The target is a barstar (barnase inhibitor) domain-containing protein from an unclassified Butyrivibrio.

Target sequence: MTVISTIQRTTTRALNYCMSHEDQTMGQVFYIDLTGISSKEELQALLTKELPLPDYYGSNLDALYDVLTEQGEGWNLIFYNVTKITVDMENYLTKLQKMCKNAANECDNLQIRFFP

Starting nanobody, numbered sequentially along the chain: EVQLLESGGGLVQPGGSLRLSCAASGRTDDILSMAWFRQAPGKERELVSEIFGRGGTRYADSVKGRFTISRDNSKNTLYLQMNSLKPEDTAVYYCNANADEDGEDVDYWGQGTLVTVSS

Folding the sequences together gives this model.
């Protein structure tokens, strides 16, 4: 069961990507509006609202990295209004961007972009 | 780890100016933000100003319009230009760097430089 499930999951994932899904939503696009975000808690609540995060999601950047690298193949995350965060979030945003770059480097079919 | 070395403190008359410098060395690529804090005798250490890696700045209300924080990334040096100094600005000024070390926010501190504003 476990070996078959692993092979099926890997094969299904690669096959879906390589065969290109028929519609334009082959990669799912998620829009994340950062306007007015002023705390880690607000950002994590926004992520939980906008992304299909698992029930066990730990609401921190390490947990987000795990979800992105384990379940995020085909996802396109668009963070926008980056300049509209409060100053208290500058360091957390820098850490978020660094983590997202690392996650996208680990997954060929994961796109994450940040816009002003 | 990050090492911070302040300089530029001294004795100045009210209304005078000073420029503080803080040279950062070590693992400076991990620095998220740098700041100046100050501690007057008998008081808690307080934030004076902070500059973030993305270029944003903030200031304590008591220094807005008089102090200017800046950073020279090519030299890993933080500056604080202090104008229109008042006796209440008398304090030991500390350089601070907040760094991301393996997912943890770590604060590094300099030894401090004394600023005395007195007639």
């Amino acid at each position: 069961m476990t070996v078959i499930s692993t092979i099926q999951r890997t094969t299904t994932r690669a096959l879906n990507y390589c065969m290109s899904h028929e519609d334009q939503t082959m990669g799912q696009v998620f829009y994340i509006d950062l306007t007015g975000i002023s705390s880690k808690e607000e950002l994590q609540a926004l992520l939980t609202k906008e992304l299909p995060l698992p029930d066990y999601y730990g609401s921190n950047l390490d947990a987000l990295y795990d979800v992105l690298t384990e379940q995020g193949e085909g996802w396109n995350l668009i963070f926008y209004n980056v300049t509209k965060i409060t100053v208290d979030m500058e360091n957390y945003l820098t850490k978020l961007q660094k983590m997202c770059k690392n996650a996208a480097n680990e997954c060929d079919n994961l796109q994450i972009r940040f816009f002003p | 780890e990050v090492q911070l070395l302040e300089s530029g403190g001294g004795l100045v008359q009210p209304g005078g100016s000073l420029r503080l410098s803080c040279a950062a060395s070590g693992r400076t690529d991990d620095i998220l933000s740098m700041a100046w804090f100050r501690q007057a005798p008998g008081k808690e250490r307080e934030l004076v100003s902070e500059i973030f890696g993305r270029g944003g700045t903030r200031y304590a209300d008591s220094v807005k319009g008089r102090f200017t924080i800046s950073r020279d990334n090519s030299k890993n040096t933080l500056y604080l230009q202090m104008n229109s100094l008042k006796p209440e600005d008398t304090a030991v000024y500390y350089c601070n760097a907040n760094a991301d070390e393996d997912g943890e926010d770590v604060d590094y501190w300099g030894q401090g430089t004394l600023v005395t504003v007195s007639s």

Every structure and binding outcome here is computed, and none has been measured.

Is L32F+F52R predicted to be beneficial, detrimental or neutral? Strongly detrimental. In the starting nanobody, L32 in CDR1 rests against the target's N91, T94 and K95, while F52 in CDR2 lies against the target's V87, E90 and N91. The variant cannot be placed reliably on the target. Extra bulk at 32 or a charge at 52 could spoil the fit, but the two effects cannot be separated. The starting design is kept.

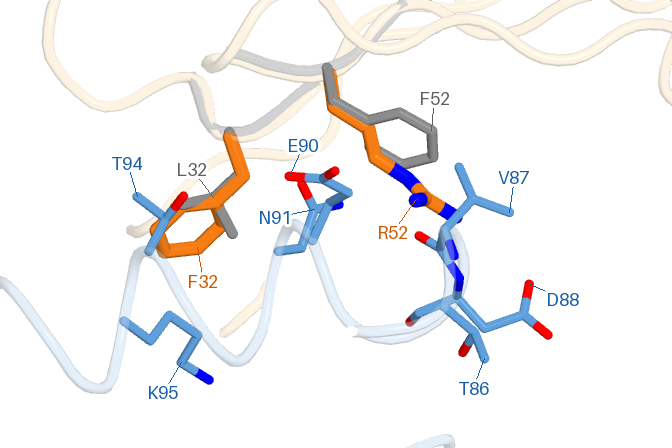
L32F+F52R laid onto the starting pose near the target's V87, E90, N91, T94 and K95, with old side chains gray, new ones orange and target residues blue. Here and below, any dashes link polar atoms that lie close in one sampled model; the description keeps to bonds found in a majority of the models.

Does predicted binding go up, go down or stay flat after G56R? Up, by a wide margin. The glycine in CDR2 has no lasting contact with the target. Arginine hydrogen-bonds to the backbone of the target's I85, lies against V87 and E90, and forms a salt bridge with E90. Its long chain and positive tip appear well matched to a nonpolar patch beside an acid. This variant becomes the best design so far.

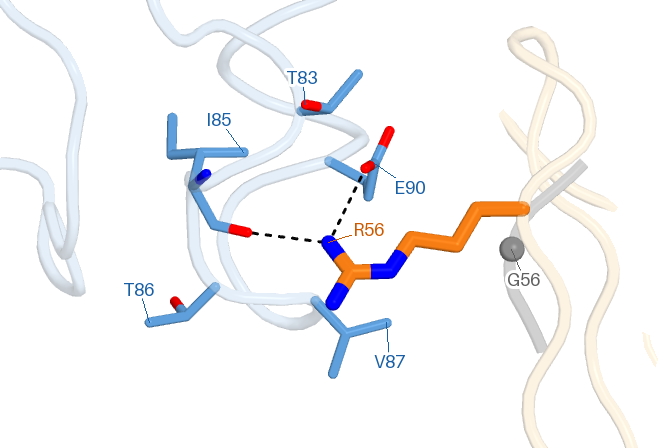
G56R beside the target's I85, V87 and E90.

How does S33T+F52Y alter the modelled interaction? It greatly diminishes it. Threonine at 33 in CDR1 keeps serine's hydrogen bond to the target's N91, but tyrosine at 52 loses N91 and touches only V87 and E90. The binder's R58 also loses its salt bridge to the target's D88, although the binder's R54 gains a hydrogen bond to the target backbone at V82. The added methyl and hydroxyl groups may crowd the area around N91. Neither mutation is kept.

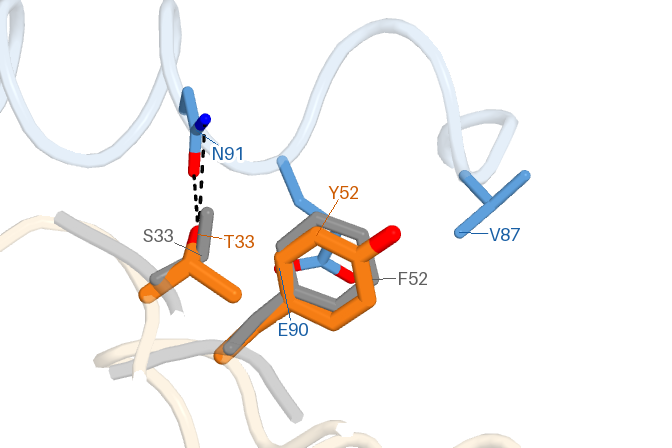
S33T+F52Y with the target's V87, E90 and N91.

Does the G103A variant gain or lose predicted affinity? Neither, as it stays about the same. The backbone of G103 in CDR3 hydrogen-bonds to the target's K95, whereas alanine makes no consistent contact. That bond therefore seems to contribute little. With nothing gained, glycine stays.

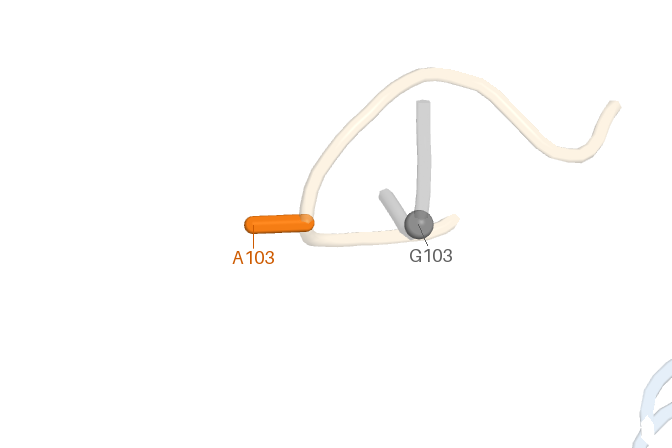
G103A, with no target residue near enough to be drawn.

What happens to binding in the S33N+R56I variant? It is predicted to fall sharply. Asparagine at 33 still hydrogen-bonds to the target's N91, but isoleucine at 56 only grazes the target's V87 and E90, and lacks arginine's salt bridge and hydrogen bond. The binder's N98 also loses a hydrogen bond to N91. New contacts from the binder's D30 to the target's K98, and from R54 to the target's V82, apparently do not compensate. The best design so far still carries only G56R.

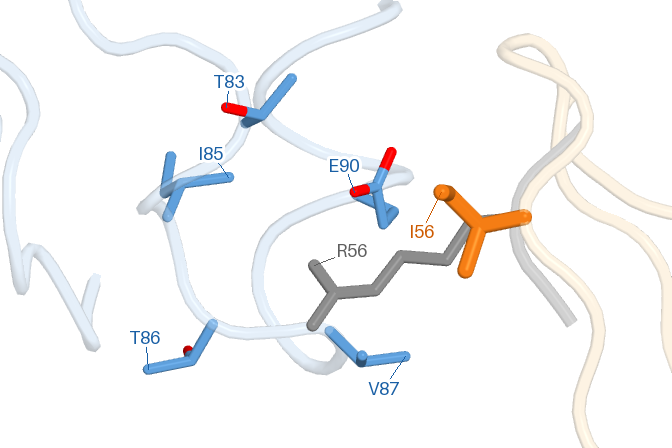
R56I near the target's I85, V87 and E90.

How would you characterise the impact of S33T+D100L on the bound state? The modelled complex is severely destabilised. Beforehand, the binder's S33 hydrogen-bonds to the target's N91, and D100 in CDR3 leans on the target's K95. Afterwards no dependable binding arrangement emerges, so the contacts cannot show which mutation is responsible. Both are dropped.

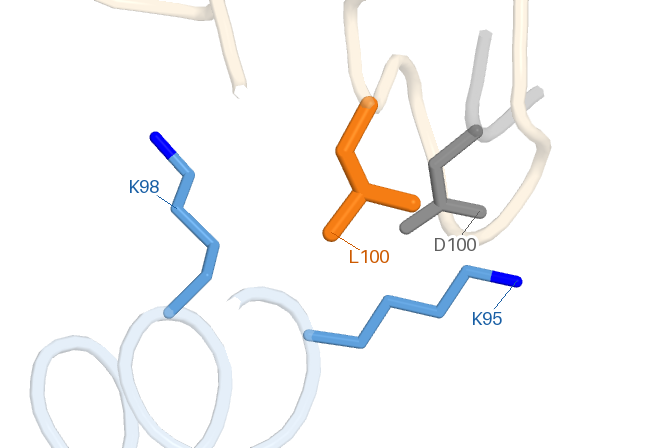
D100L with the target's K95 and K98.

Which label fits the predicted effect of R56L: beneficial, detrimental or neutral? Detrimental. Leucine still sits against the target's V87 and E90, but its side chain can form neither the salt bridge to E90 nor the hydrogen bond to the I85 backbone. This single mutation suggests that arginine's polar tip adds something that nonpolar contact alone does not supply. Arginine stays.

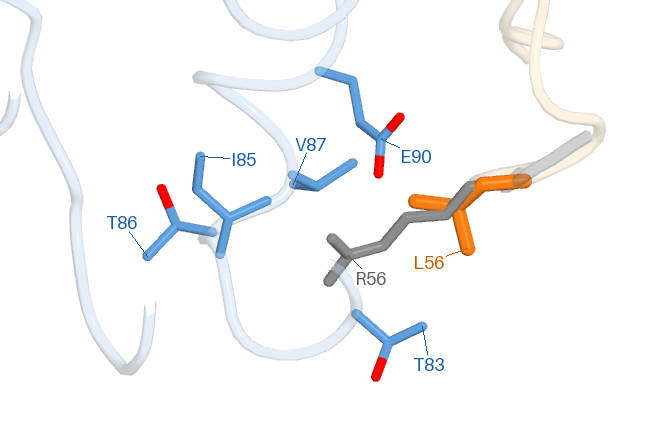
R56L beside the target's I85, V87 and E90.

Up, down or flat: where does predicted binding go after L32Y+S33K? Far down. The binder's L32 and S33 both meet the target's N91, with the leucine also touching T94 and K95, and the variant has no trustworthy docked position. Two larger side chains may not fit against this helix, and the new lysine may be unwelcome near the target's K95. The variant is set aside.

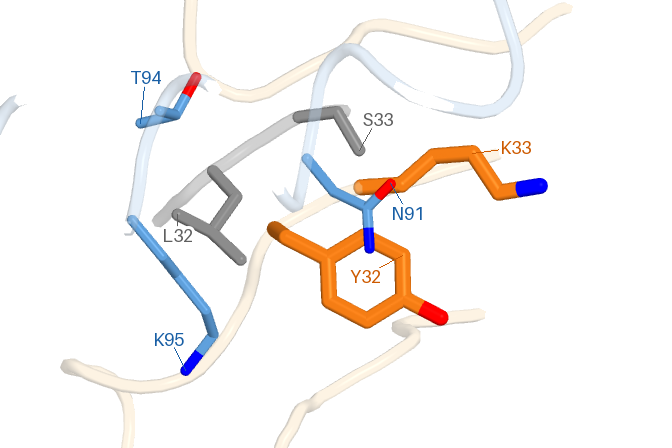
L32Y+S33K with the target's N91, T94 and K95.

In what way does R56L+D102N change the computed interaction? It diminishes it. Leucine again keeps contact with the target's V87 and E90 while giving up arginine's polar bonds. Position 102 in CDR3 has no stable contact as either aspartate or asparagine. The outcome resembles that of R56L alone, so D102N probably matters little. Neither is carried forward.

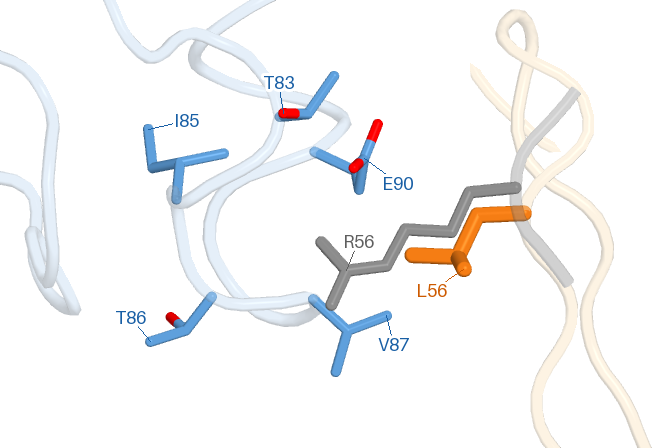
R56L, from R56L+D102N, near the target's I85, V87 and E90.

Does the F52A variant gain or lose affinity for the target? It is predicted to lose a great deal. The phenylalanine ring covers the target's V87, E90 and N91, and once it is trimmed to a methyl group the nanobody can no longer be positioned with confidence. The ring seems to be a central support of the interface, and it is retained.

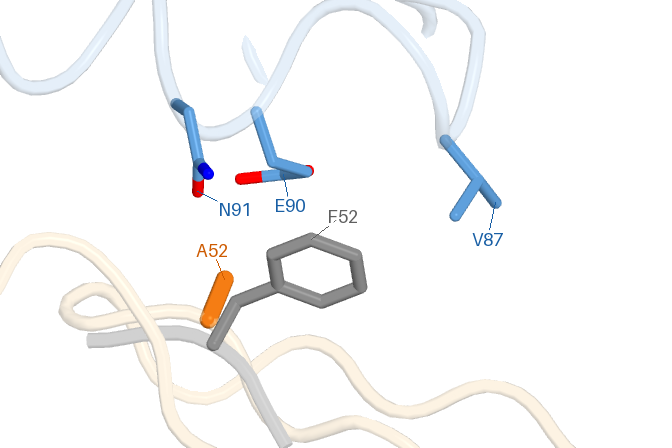
F52A with the target's V87, E90 and N91.

What becomes of binding in the G103D variant? It is expected to stay roughly where it is. The binder loses glycine's backbone hydrogen bond to the target's K95, and the new aspartate sits close to the target's D62, another negative charge. Both changes look unfavorable, so the contacts do not explain the even result. The best design so far is unchanged.

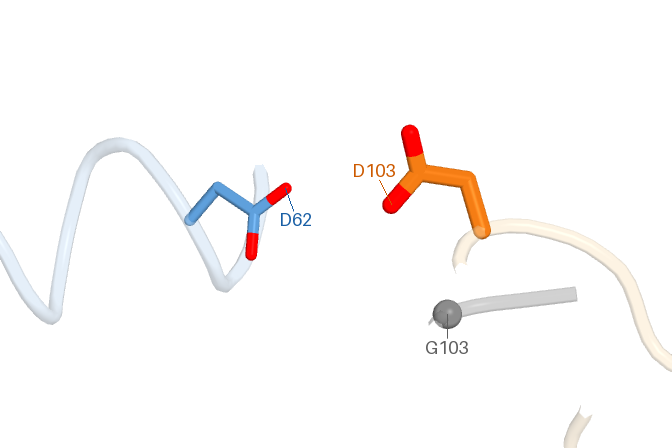
G103D near the target's D62.

What is the impact of D100Y on the modelled bound state? It is destabilised. Tyrosine lies against the target's K95, just as aspartate does, and the larger ring finds no additional partner. Removing a negative charge near a lysine might carry a cost, but the contacts give no clear reason for the decline. The mutation is not kept.

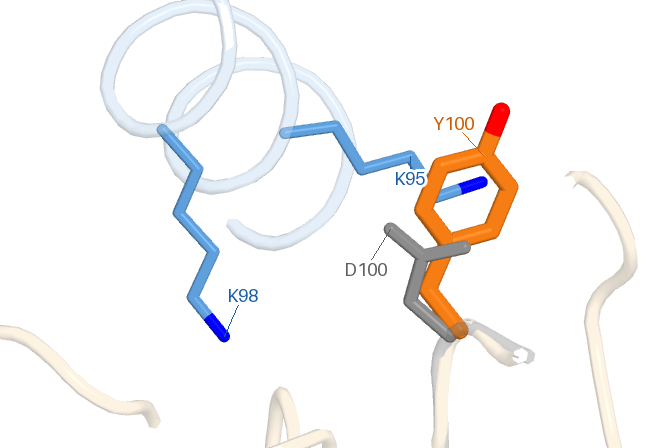
D100Y beside the target's K95 and K98.

Is D100W+G103W beneficial, detrimental or neutral for predicted binding? Beneficial. Where aspartate touches only the target's K95, tryptophan at 100 reaches L61, K95 and K98. Tryptophan at 103 trades glycine's backbone hydrogen bond for contact with the target's L61, D62, Y65 and M99. Elsewhere, the binder's R54 leaves the target's L93, and the binder's N98 loses its hydrogen bond to N91. Burying more surface under two broad rings plausibly outweighs these losses, though neither mutation can be credited alone. Both join G56R in the best design so far.

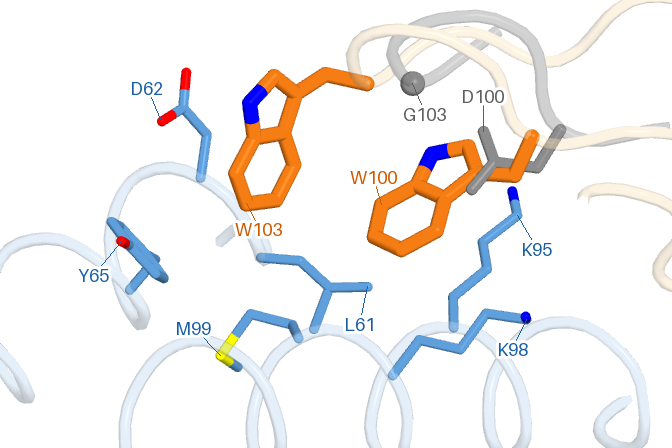
D100W+G103W with the target's L61, D62, Y65, K95, K98 and M99.

After S33T+W100E, is computed binding up, down or flat? Steeply down. Threonine keeps the hydrogen bond to the target's N91, but glutamate at 100 holds only the target's K95, letting go of L61 and K98. The binder's W103 also comes away from L61, Y65 and M99, which suggests that the tryptophans support each other, although S33T may share the blame. The binder gains a D30 salt bridge to the target's K98 and an R54 contact with the target's L93, seemingly to little avail. S33 and W100 stay.

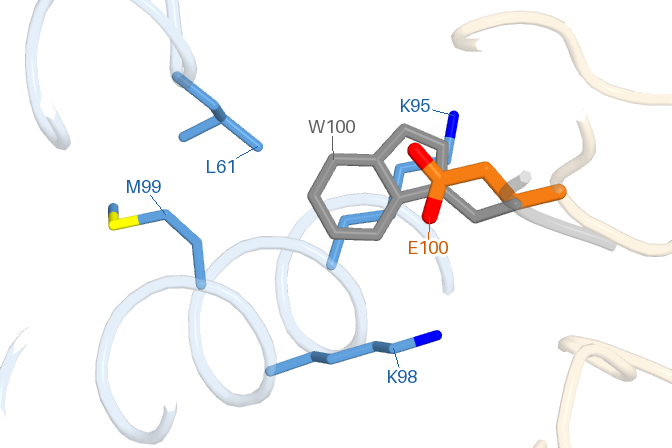
W100E near the target's L61, K95, K98 and M99.

How does L32F+R56Y affect the predicted interaction between binder and target? It is greatly diminished. In the best design so far, L32 touches the target's N91, T94, K95 and K98, while R56 bonds to the target's I85 and E90. The variant yields no convincing complex. Losing arginine's charge probably hurts, as with R56L, and a ring at 32 may add crowding. Both mutations are discarded.

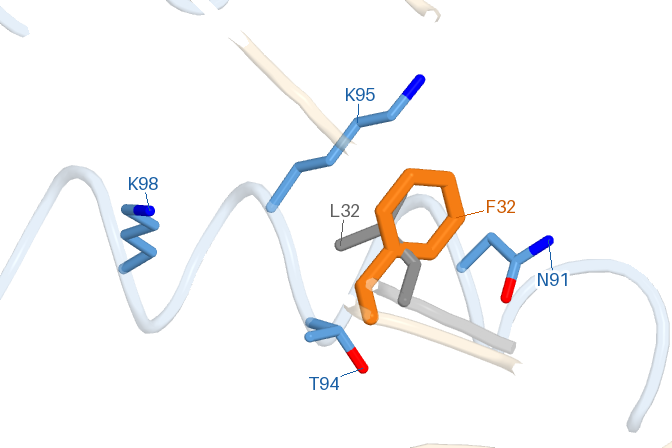
L32F with the target's N91, T94, K95 and K98.

Is predicted affinity gained or lost in the F52L+R54L variant? It is lost. Leucine at 52 keeps the target's V87 and E90 but no longer reaches N91. Leucine at 54, also in CDR2, exchanges a salt bridge with the target's E90 for contact with V82, E90 and L93, and its backbone hydrogen-bonds to E90. The backbone of the binder's G53 gains a bond to N91 as well. The missing ring at 52 may outweigh these additions, but the pair does not isolate it. Neither mutation is adopted.

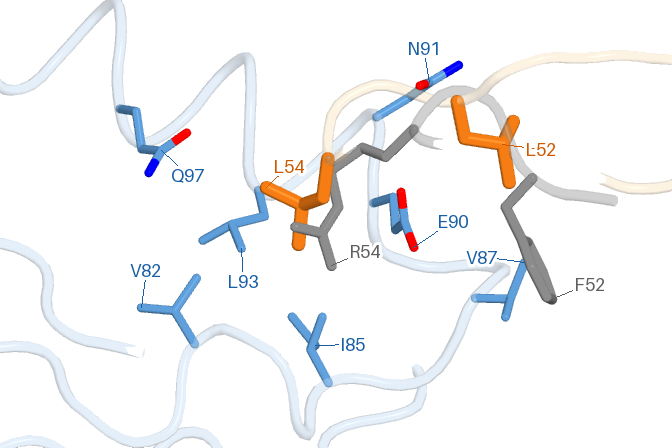
F52L+R54L among the target's V82, V87, E90, N91 and L93.

What happens to binding with F52I+W103Y? It is expected to drop a long way. The binder's F52 normally meets the target's V87, E90 and N91, and its W103 covers the target's L61, D62, Y65 and M99. With both side chains made smaller, no reliable bound arrangement is found, perhaps because two separate patches are disturbed at once. The best design so far stands.

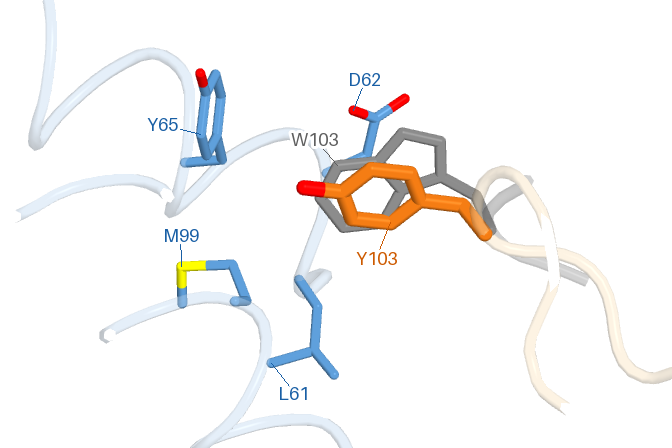
W103Y beside the target's L61, D62, Y65 and M99.

How would you describe the effect of F52I alone on the bound state? The predicted complex is strongly destabilised. Isoleucine merely brushes the target's V87, E90 and N91, where phenylalanine sits firmly. Being hydrophobic is apparently not enough here, as a shorter, branched side chain lacks the reach and flat face of the ring. This mutation could also account for much of the previous result. F52 remains.

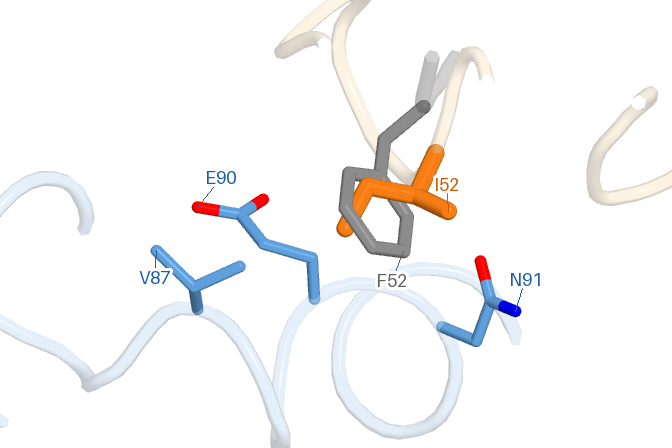
F52I with the target's V87, E90 and N91.

Would you call G53P+R54F beneficial, detrimental or neutral? It is predicted to be beneficial. Glycine at 53 has no persistent contact, whereas proline nestles against the target's E90, N91 and T94. Phenylalanine at 54 gives up the salt bridge to the target's E90, but lies against V82, I85, E90 and L93 and hydrogen-bonds to E90 through its backbone. Elsewhere in the binder, S33 adds a backbone hydrogen bond to the target's N91, F52 loses contact with N91, and R58 leaves the target's V87. Proline may stiffen CDR2 while the ring fills a nonpolar patch, though their separate shares are unknown. Both are kept.

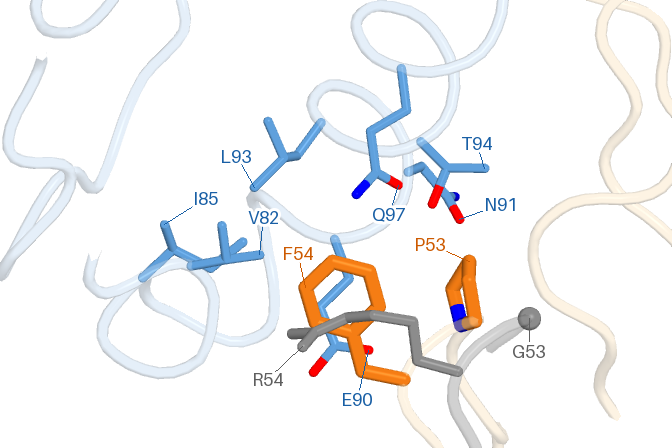
G53P+R54F among the target's V82, I85, E90, N91, L93 and T94.

The best design overall carries G53P+R54F+G56R+D100W+G103W. Its interface is modelled with confidence, and it is predicted to bind far better than the starting nanobody.

Final sequence: EVQLLESGGGLVQPGGSLRLSCAASGRTDDILSMAWFRQAPGKERELVSEIFPFGRTRYADSVKGRFTISRDNSKNTLYLQMNSLKPEDTAVYYCNANAWEDWEDVDYWGQGTLVTVSS

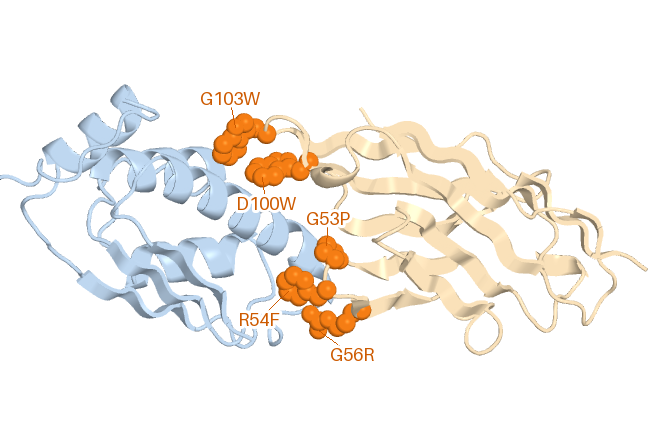
The whole final complex, with the target pale blue, the binder pale orange and the side chains of G53P+R54F+G56R+D100W+G103W as orange spheres.

Against this target, the predictions favor a binder that grips the helical stretch from V87 to M99 and the loop before it. The clearest evidence is in CDR2: phenylalanine at 52 over the target's V87 and E90, and arginine at 56 bonding to the target's E90 and I85 backbone. Proline at 53 and phenylalanine at 54 are favored as a pair, with the ring on the target's V82, I85 and L93. So are tryptophans at 100 and 103, which extend CDR3 across the target's L61, Y65 and M99. The binder's L32 and S33 hold the area around the target's N91, while its R58 and D105 form salt bridges to the target's D88 and K95, whose worth is untested.

The predictions disfavor small or branched side chains at 52, nonpolar replacements at 56, and tyrosine alone at 100. Larger residues at 32 and 33 are also best avoided, although they appear only alongside other mutations, so that caution is less certain.